Student: An arginine sits among leucines on a loop of this target, the TraR/DksA C4-type zinc finger protein from an Omnitrophica bacterium. What does such a site want from a 75-residue minibinder?

The target is: MTLTRAEKEEIKAAIEARIREIEASLPSLEDTAKPVEPDVSLGRLTRMDAMQIQQMQEANLQVARSNIERLHHSLQIIDTEQFGRCRYCKNMIGLERLKALPESTMCINCAEKFGR

The starting binder is: SDDLREIFKRFSFQVRQIARQANEKFGPDADEKAVELLRKYAEYAAAKAGRPDVAEELFDKYRDKILELLKAIRQ

Here is the predicted structure of the unmutated complex.
Amino acid sequence: MTLTRAEKEEIKAAIEARIREIEASLPSLEDTAKPVEPDVSLGRLTRMDAMQIQQMQEANLQVARSNIERLHHSLQIIDTEQFGRCRYCKNMIGLERLKALPESTMCINCAEKFGR
Amino acid sequence: SDDLREIFKRFSFQVRQIARQANEKFGPDADEKAVELLRKYAEYAAAKAGRPDVAEELFDKYRDKILELLKAIRQ
């Protein structure tokens, strides 16, 4: 089973939009992944909440960089039969999932079993 | 203004990551937990930008968006 041309164009647009979105987010990711300085007012957050979110931002920076690489690769293979297939079960990733999460390499079932 | 626009432009990736993480970790509670985490992140990001006063506006701008993302992720 393969994607139609119209479906490929929708997903290609989603990929391109996601790359722009992630690239626009990188400066904030890099800043928020740095340690919180002692004199920064945290508003309603506890210092433990802030540390937890800072560590999450370190992980998210790595994810953002990986996702950009995956998305560029997806553009390179979008016209091939390898595009849009789960890396584990090889079934087609659902259309709504590809549009919402174009960087995904797993269908929902395999993501629950093997990824998260 | 200009500071606020920069913060808003760069927030979208984080909102998607929060939605994905909430969906993976909390199952049927994902909507409530995503909104809670979005609020904490908005306060953190605003504080890091030196503008803790804009945290509520950041949260309000993306609250409905994160719920839409959760719905899309599950379909």

Tutor: All the structures and binding effects here are computed, not measured. The binder's second helix lies against the target's helices, and its third reaches the loop bearing that arginine, target Arg44. The starting binder is our reference until a better design replaces it.

Student: Does p.Arg39Asp + p.Gln75Arg leave affinity intact?

Tutor: Yes, predicted affinity is intact. In the binder's third helix, Asp39 turns a like-charge pairing with target Arg44 into a salt bridge, while terminal Arg75 finds no lasting partner. The better charge match brings no clear gain, so the reference stays.

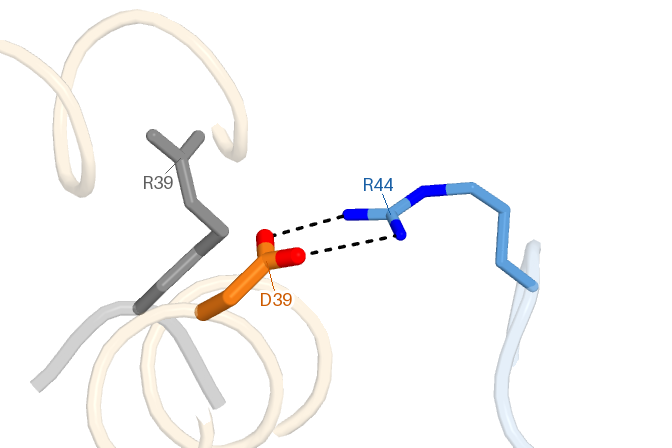
Close-up of p.Arg39Asp beside target Arg44, with the old side chain gray, the new one orange and target residues blue. Dashes in these pictures mark polar contacts in a single prediction; the text follows the consensus of the predictions, so the two can differ.

Student: Is p.Tyr44Thr + p.Lys48Asp predicted to strengthen or weaken binding?

Tutor: Predicted to weaken it greatly. In the reference's third helix, Tyr44 rests against target Thr32, Val36, Leu45, Ala50, Ile53 and Gln54, and both it and Lys48 hydrogen-bond to the target backbone. The variant cannot be placed reliably. Threonine is probably too small for that largely nonpolar patch, but either mutation could contribute.

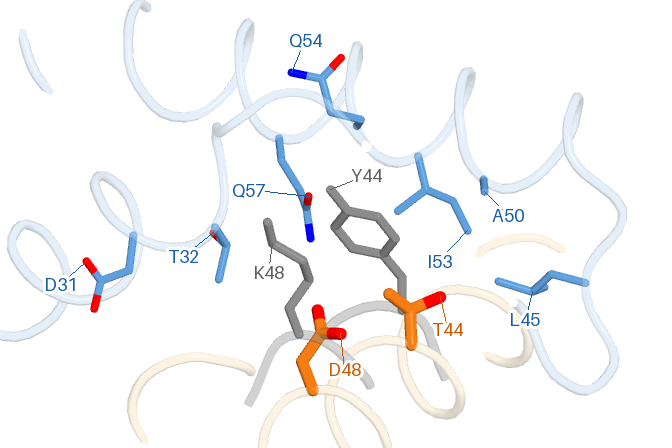
Close-up of p.Tyr44Thr + p.Lys48Asp with target Thr32, Leu45, Ala50 and Ile53.

Student: Does p.Gln14Pro make the association less stable?

Tutor: No, the modelled association becomes more stable. Near the start of the binder's second helix, Pro14 keeps glutamine's contact with target Leu29 and adds target Gln57. Binder Ile18 also reaches target Met56, though some contacts elsewhere lapse. Proline can be tolerated early in a helix, and its rigidity may help seat this one. This design becomes the reference.

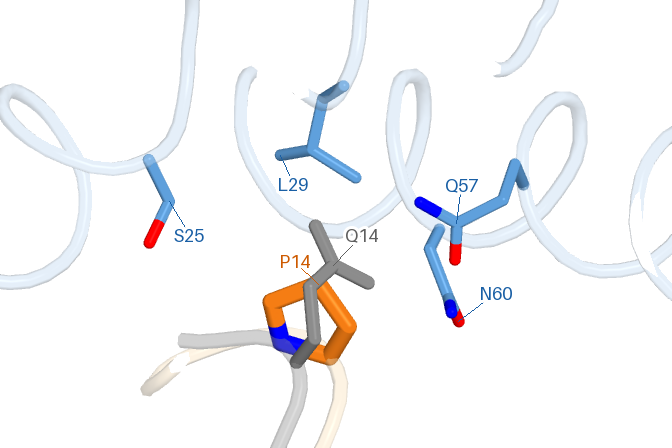
Close-up of p.Gln14Pro with target Ser25, Leu29, Gln57 and Asn60.

Student: Is affinity preserved with p.Tyr41Leu + p.Ala47Ser?

Tutor: Predicted affinity actually increases. Binder Leu41 touches target Ile53 as well as Met56 and Gln57, which the tyrosine already meets. Binder Ser47 lies against target Leu42, whereas alanine only grazes target Ser41. A closer fit at either position may outweigh binder Tyr44 losing its hydrogen bond to target Thr32. Both mutations join the reference.

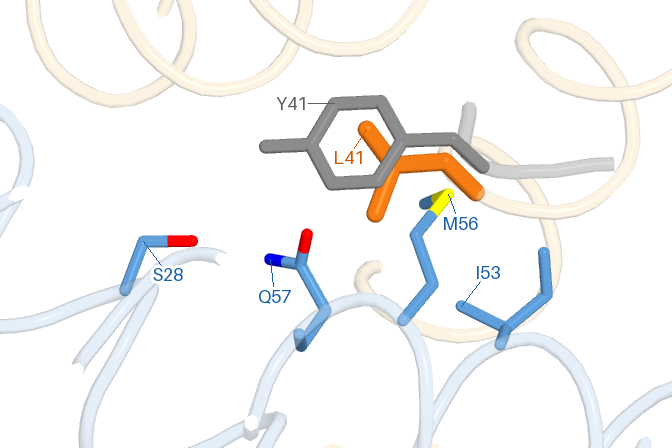
Close-up of p.Tyr41Leu with target Ile53, Met56 and Gln57.

Student: Should p.Lys9Arg + p.Gln21Phe + p.Leu41Val + p.Lys48Gly strengthen or weaken binding?

Tutor: It is predicted to weaken it sharply, leaving no trustworthy bound arrangement. In the reference, Gln21 hydrogen-bonds to target Asn60, Lys48 leans on target Asp31 and Thr32, and Lys9 is peripheral. Phenylalanine cannot make that bond, valine is shorter than leucine, and glycine can loosen a helix. Any of these might contribute.

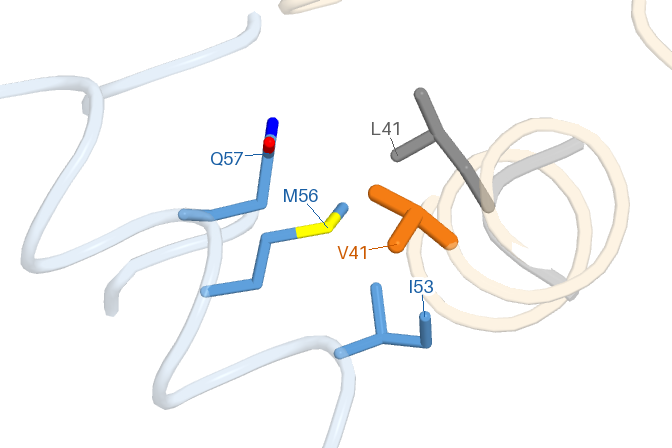
Close-up of p.Leu41Val, laid onto the earlier design's pose, with target Ile53, Met56 and Gln57.

Student: Does p.Arg16Glu + p.Leu37Ala destabilize the association?

Tutor: Yes, it is computed to be less stable. Binder Arg16, in the second helix, forms a salt bridge with target Glu21 despite lying beside target Arg18. Glu16 pairs with that arginine instead, and binder Ser12 loses its hold on target Glu21. Binder Ala37 gives up only glancing contacts. The Glu21 pairing may be the more valuable one, though this design does not isolate it.

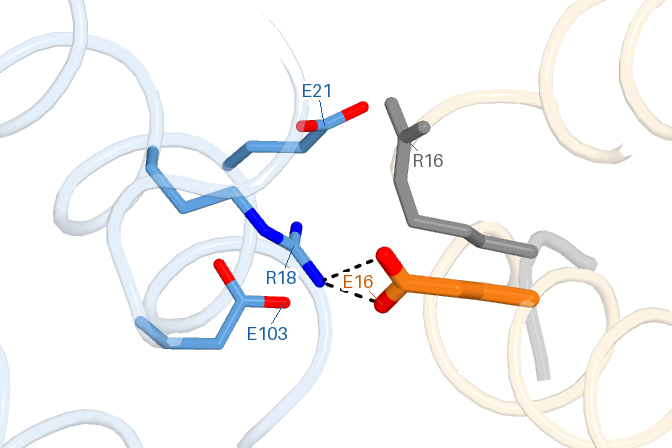
Close-up of p.Arg16Glu with target Arg18, Glu21 and Glu103.

Student: Does p.Phe13Met + p.Arg16Gln leave affinity intact?

Tutor: No, predicted affinity drops steeply. Binder Phe13 nestles among target Ile22, Leu29, Asn60, Val63 and Ala64. Neither replacement keeps a persistent contact, and binder Arg10 and Ser12 lose hydrogen bonds too. Removing a rigid ring and a salt bridge together probably unseats this part of the second helix.

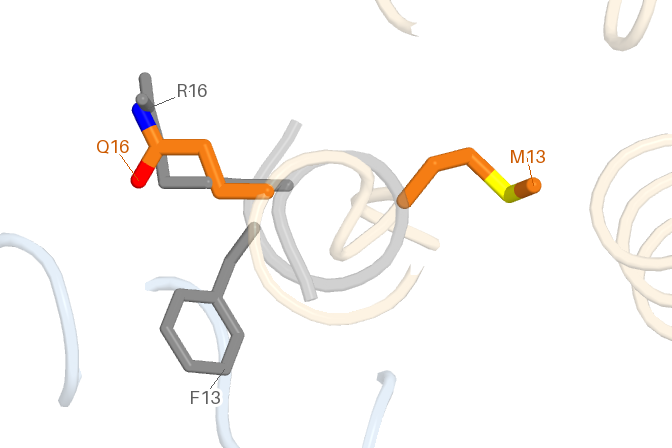
Close-up of p.Phe13Met + p.Arg16Gln, with the old binder laid onto the new pose.

Student: Is p.Lys9Gln + p.Arg20Ala + p.Tyr44Trp + p.Lys48Asp expected to strengthen or weaken binding?

Tutor: Expected to weaken it. Binder Trp44 retains the nonpolar patch but loses target Thr32 and Gln54. Binder Ala20 touches target Leu101 in place of arginine's salt bridge with target Glu103, while Gln9 and Asp48 hold nothing steadily. The binder also shifts on the target, so the cause is hard to assign.

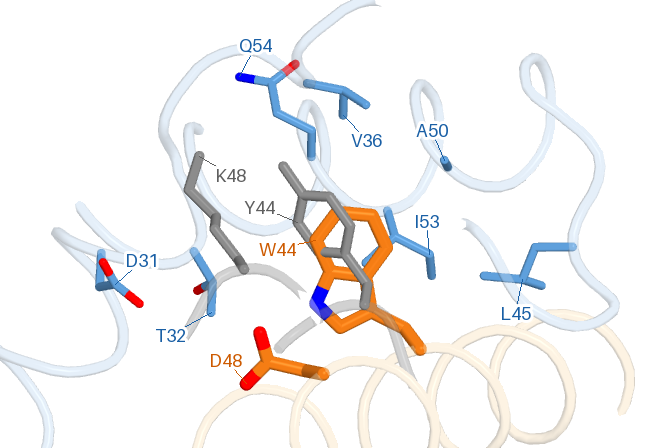
Close-up of p.Tyr44Trp + p.Lys48Asp with target Asp31, Thr32, Val36, Leu45 and Ile53.

Student: Does p.Phe13Thr + p.Arg20His make the complex less stable?

Tutor: Yes, predicted stability falls. Binder Thr13 hydrogen-bonds to target Glu21 and Ser25 but no longer reaches target Leu29, Asn60, Val63 or Ala64. Binder His20 meets target Leu101, without the bridge to Glu103. The new hydrogen bonds apparently cannot repay the combined loss of ring packing and charge pairing.

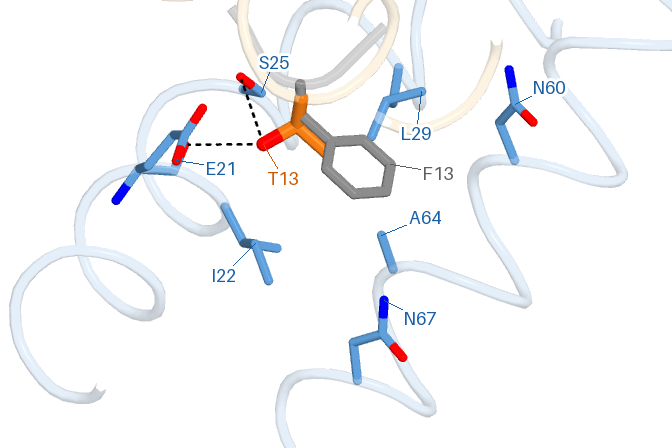
Close-up of p.Phe13Thr with target Glu21, Ile22, Ser25, Leu29 and Ala64.

Student: Is affinity maintained with p.Leu37Val + p.Tyr44Pro?

Tutor: No, predicted affinity falls heavily, and no dependable complex emerges. Binder Leu37 only brushes target Gln52 and Ile53, so suspicion falls on Pro44, without proof. It removes the tyrosine's broad contact surface and, unlike Pro14, sits deep within a binder helix, where proline tends to disrupt backbone hydrogen bonding.

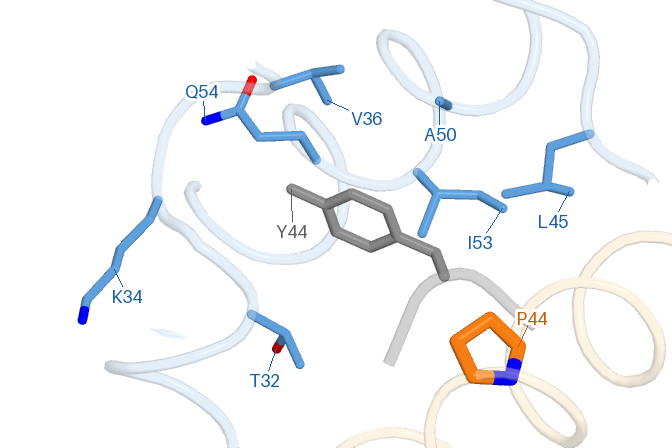
Close-up of p.Tyr44Pro with target Thr32, Val36, Leu45, Ala50 and Ile53.

Student: Does p.Glu43Asp strengthen or weaken binding?

Tutor: Neither; predicted binding stays about the same. The shorter acid in the third helix still lies against target Arg44 and Leu45 and adds a salt bridge to that arginine, as does binder Glu56. Meanwhile, binder Ser47 loses target Leu42. The reference is unchanged.

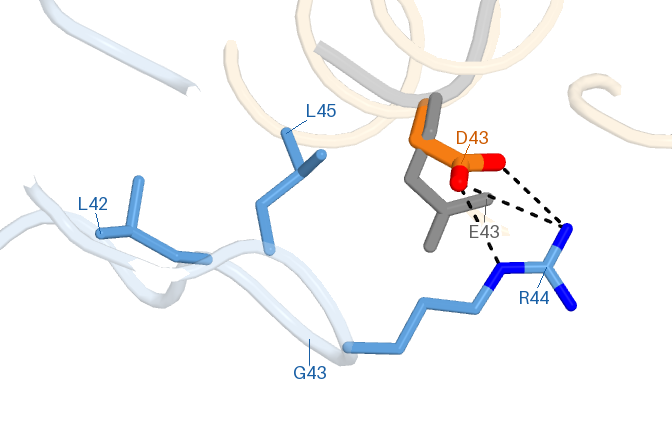
Close-up of p.Glu43Asp with target Leu42, Gly43, Arg44 and Leu45.

Student: Does p.Arg16Met + p.Lys40Glu make the association less stable?

Tutor: Yes, the modelled association is less stable. Binder Met16 cannot form the salt bridge to target Glu21. In the third helix, Glu40 still touches target Leu45 and Ile53 but loses lysine's bridge to target Asp49 and hydrogen bond to target Gln52. Both mutations deprive a target acid of its partner, which plausibly explains the decline.

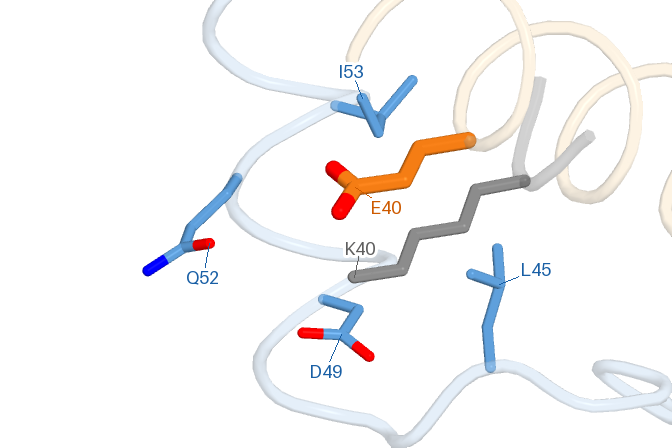
Close-up of p.Lys40Glu with target Leu45, Asp49, Gln52 and Ile53.

Student: Does p.Glu43Ile leave affinity intact?

Tutor: Yes, computed affinity is about the same, and the reference stays. Binder Ile43 keeps target Leu45 and lets go of target Arg44, suggesting that this position does not need a negative charge.

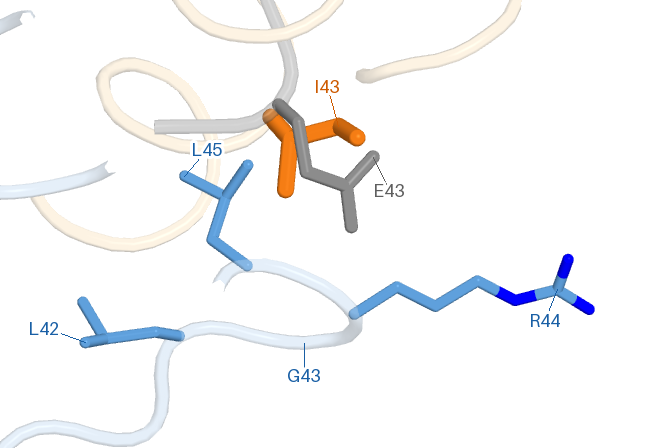
Close-up of p.Glu43Ile with target Leu42, Gly43, Arg44 and Leu45.

Student: Is p.Leu41Asn predicted to strengthen or weaken binding?

Tutor: Neither; the prediction hardly moves. Binder Asn41 keeps target Ile53, loses Met56 and hydrogen-bonds to Gln57, while contacts elsewhere come and go. A polar side chain of similar size seems to serve as well, and the reference retains leucine.

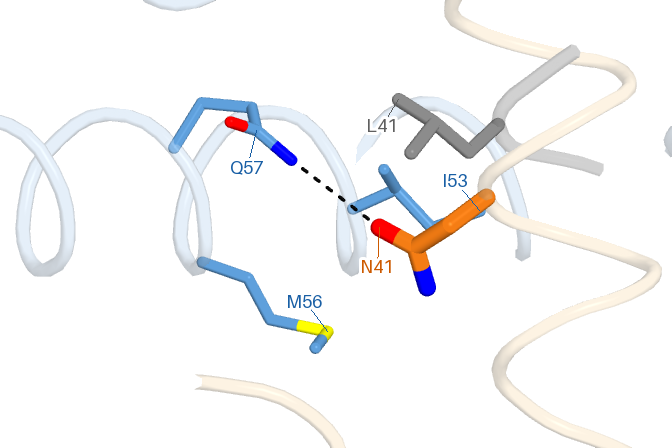
Close-up of p.Leu41Asn with target Ile53, Met56 and Gln57.

Student: Does p.Lys9Asn + p.Glu43Asp destabilize the complex?

Tutor: No, predicted stability is about the same. Binder Asn9 skims target Ala24 and Ser25 just as lysine does. Binder Asp43 again bridges to target Arg44 while Ser47 loses target Leu42. Neither mutation is kept.

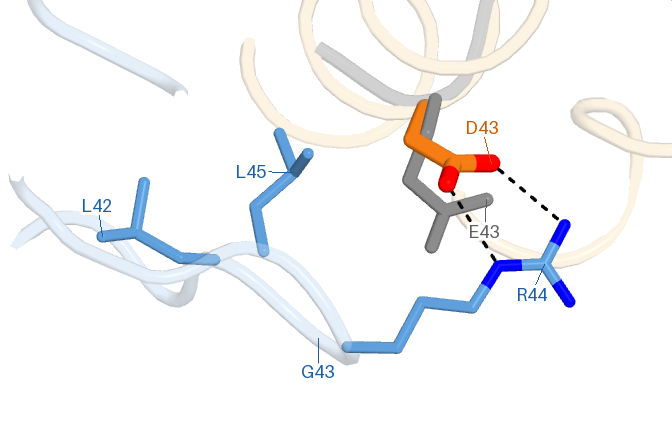
Close-up of p.Glu43Asp beside target Leu42, Gly43, Arg44 and Leu45.

Student: Does p.Arg10Asn + p.Ser12Ala + p.Ser47Asn + p.Asp64Glu leave affinity intact?

Tutor: Predicted affinity actually rises. In a binder loop, Asn10 trades packing against target Pro27 and Ser28 for Ala24, keeping a backbone hydrogen bond to target Ser25 and adding another to Ser28. Binder Ala12 loses serine's hydrogen bond to target Glu21, but its backbone bonds to Ser25. Binder Asn47 keeps target Leu42 and bonds to the backbone of target Gly43, while binder Glu64 has no lasting contact. Binder Tyr44 also regains its bond to target Thr32. These added bonds may explain the gain, though no single mutation can be credited. All four are carried forward.

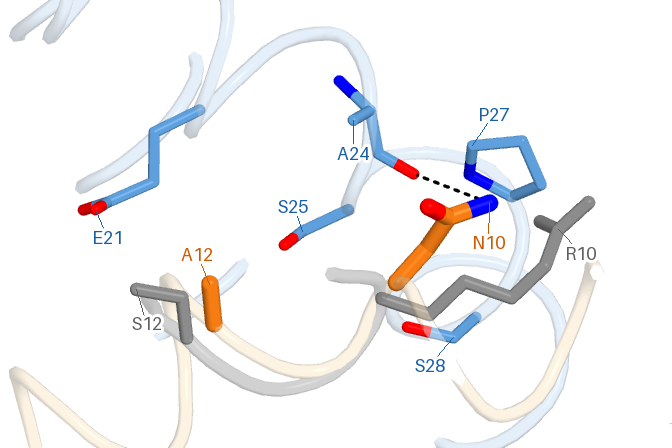
Close-up of p.Arg10Asn + p.Ser12Ala with target Glu21, Ala24, Ser25, Pro27 and Ser28.

Student: Which design is best overall?

Tutor: That one, with a confidently modelled interface and far better predicted binding than the start. It carries p.Arg10Asn + p.Ser12Ala + p.Gln14Pro + p.Tyr41Leu + p.Ala47Asn + p.Asp64Glu.

Its sequence is: SDDLREIFKNFAFPVRQIARQANEKFGPDADEKAVELLRKLAEYAANKAGRPDVAEELFDKYREKILELLKAIRQ

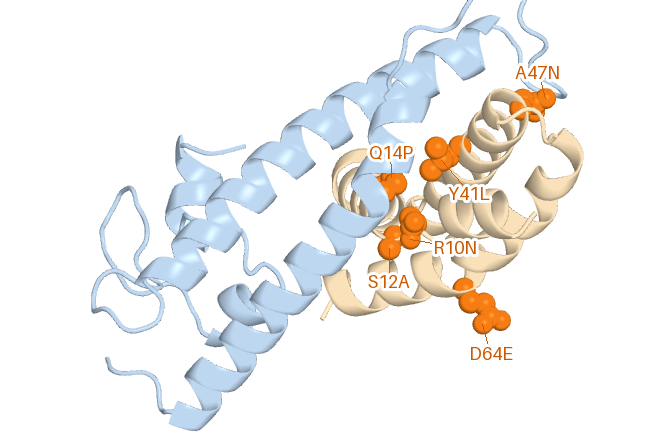
The whole final complex, with the target pale blue, the binder pale orange and side chains that differ from the start as orange spheres.

Student: So what does this target want from a binder?

Tutor: The predictions favor aromatic anchors, binder Phe13 and Tyr44, on largely nonpolar patches, with binder Arg16, Arg20 and Lys40 facing target Glu21, Glu103 and Asp49 respectively. Those positions change only alongside others, so their individual importance is inferred. Binder Pro14 is favored on its own evidence. Medium-sized leucine or asparagine suits binder position 41, and Asn10, Ala12 and Asn47 are favored as part of a group.

Binder position 43 accepts acidic or nonpolar side chains, and extra salt bridges to target Arg44 bring no clear predicted benefit. The predictions argue against replacing the anchors, neutralizing or reversing the positive charges that face target acids, and putting proline or glycine into the contact face of the binder's third helix.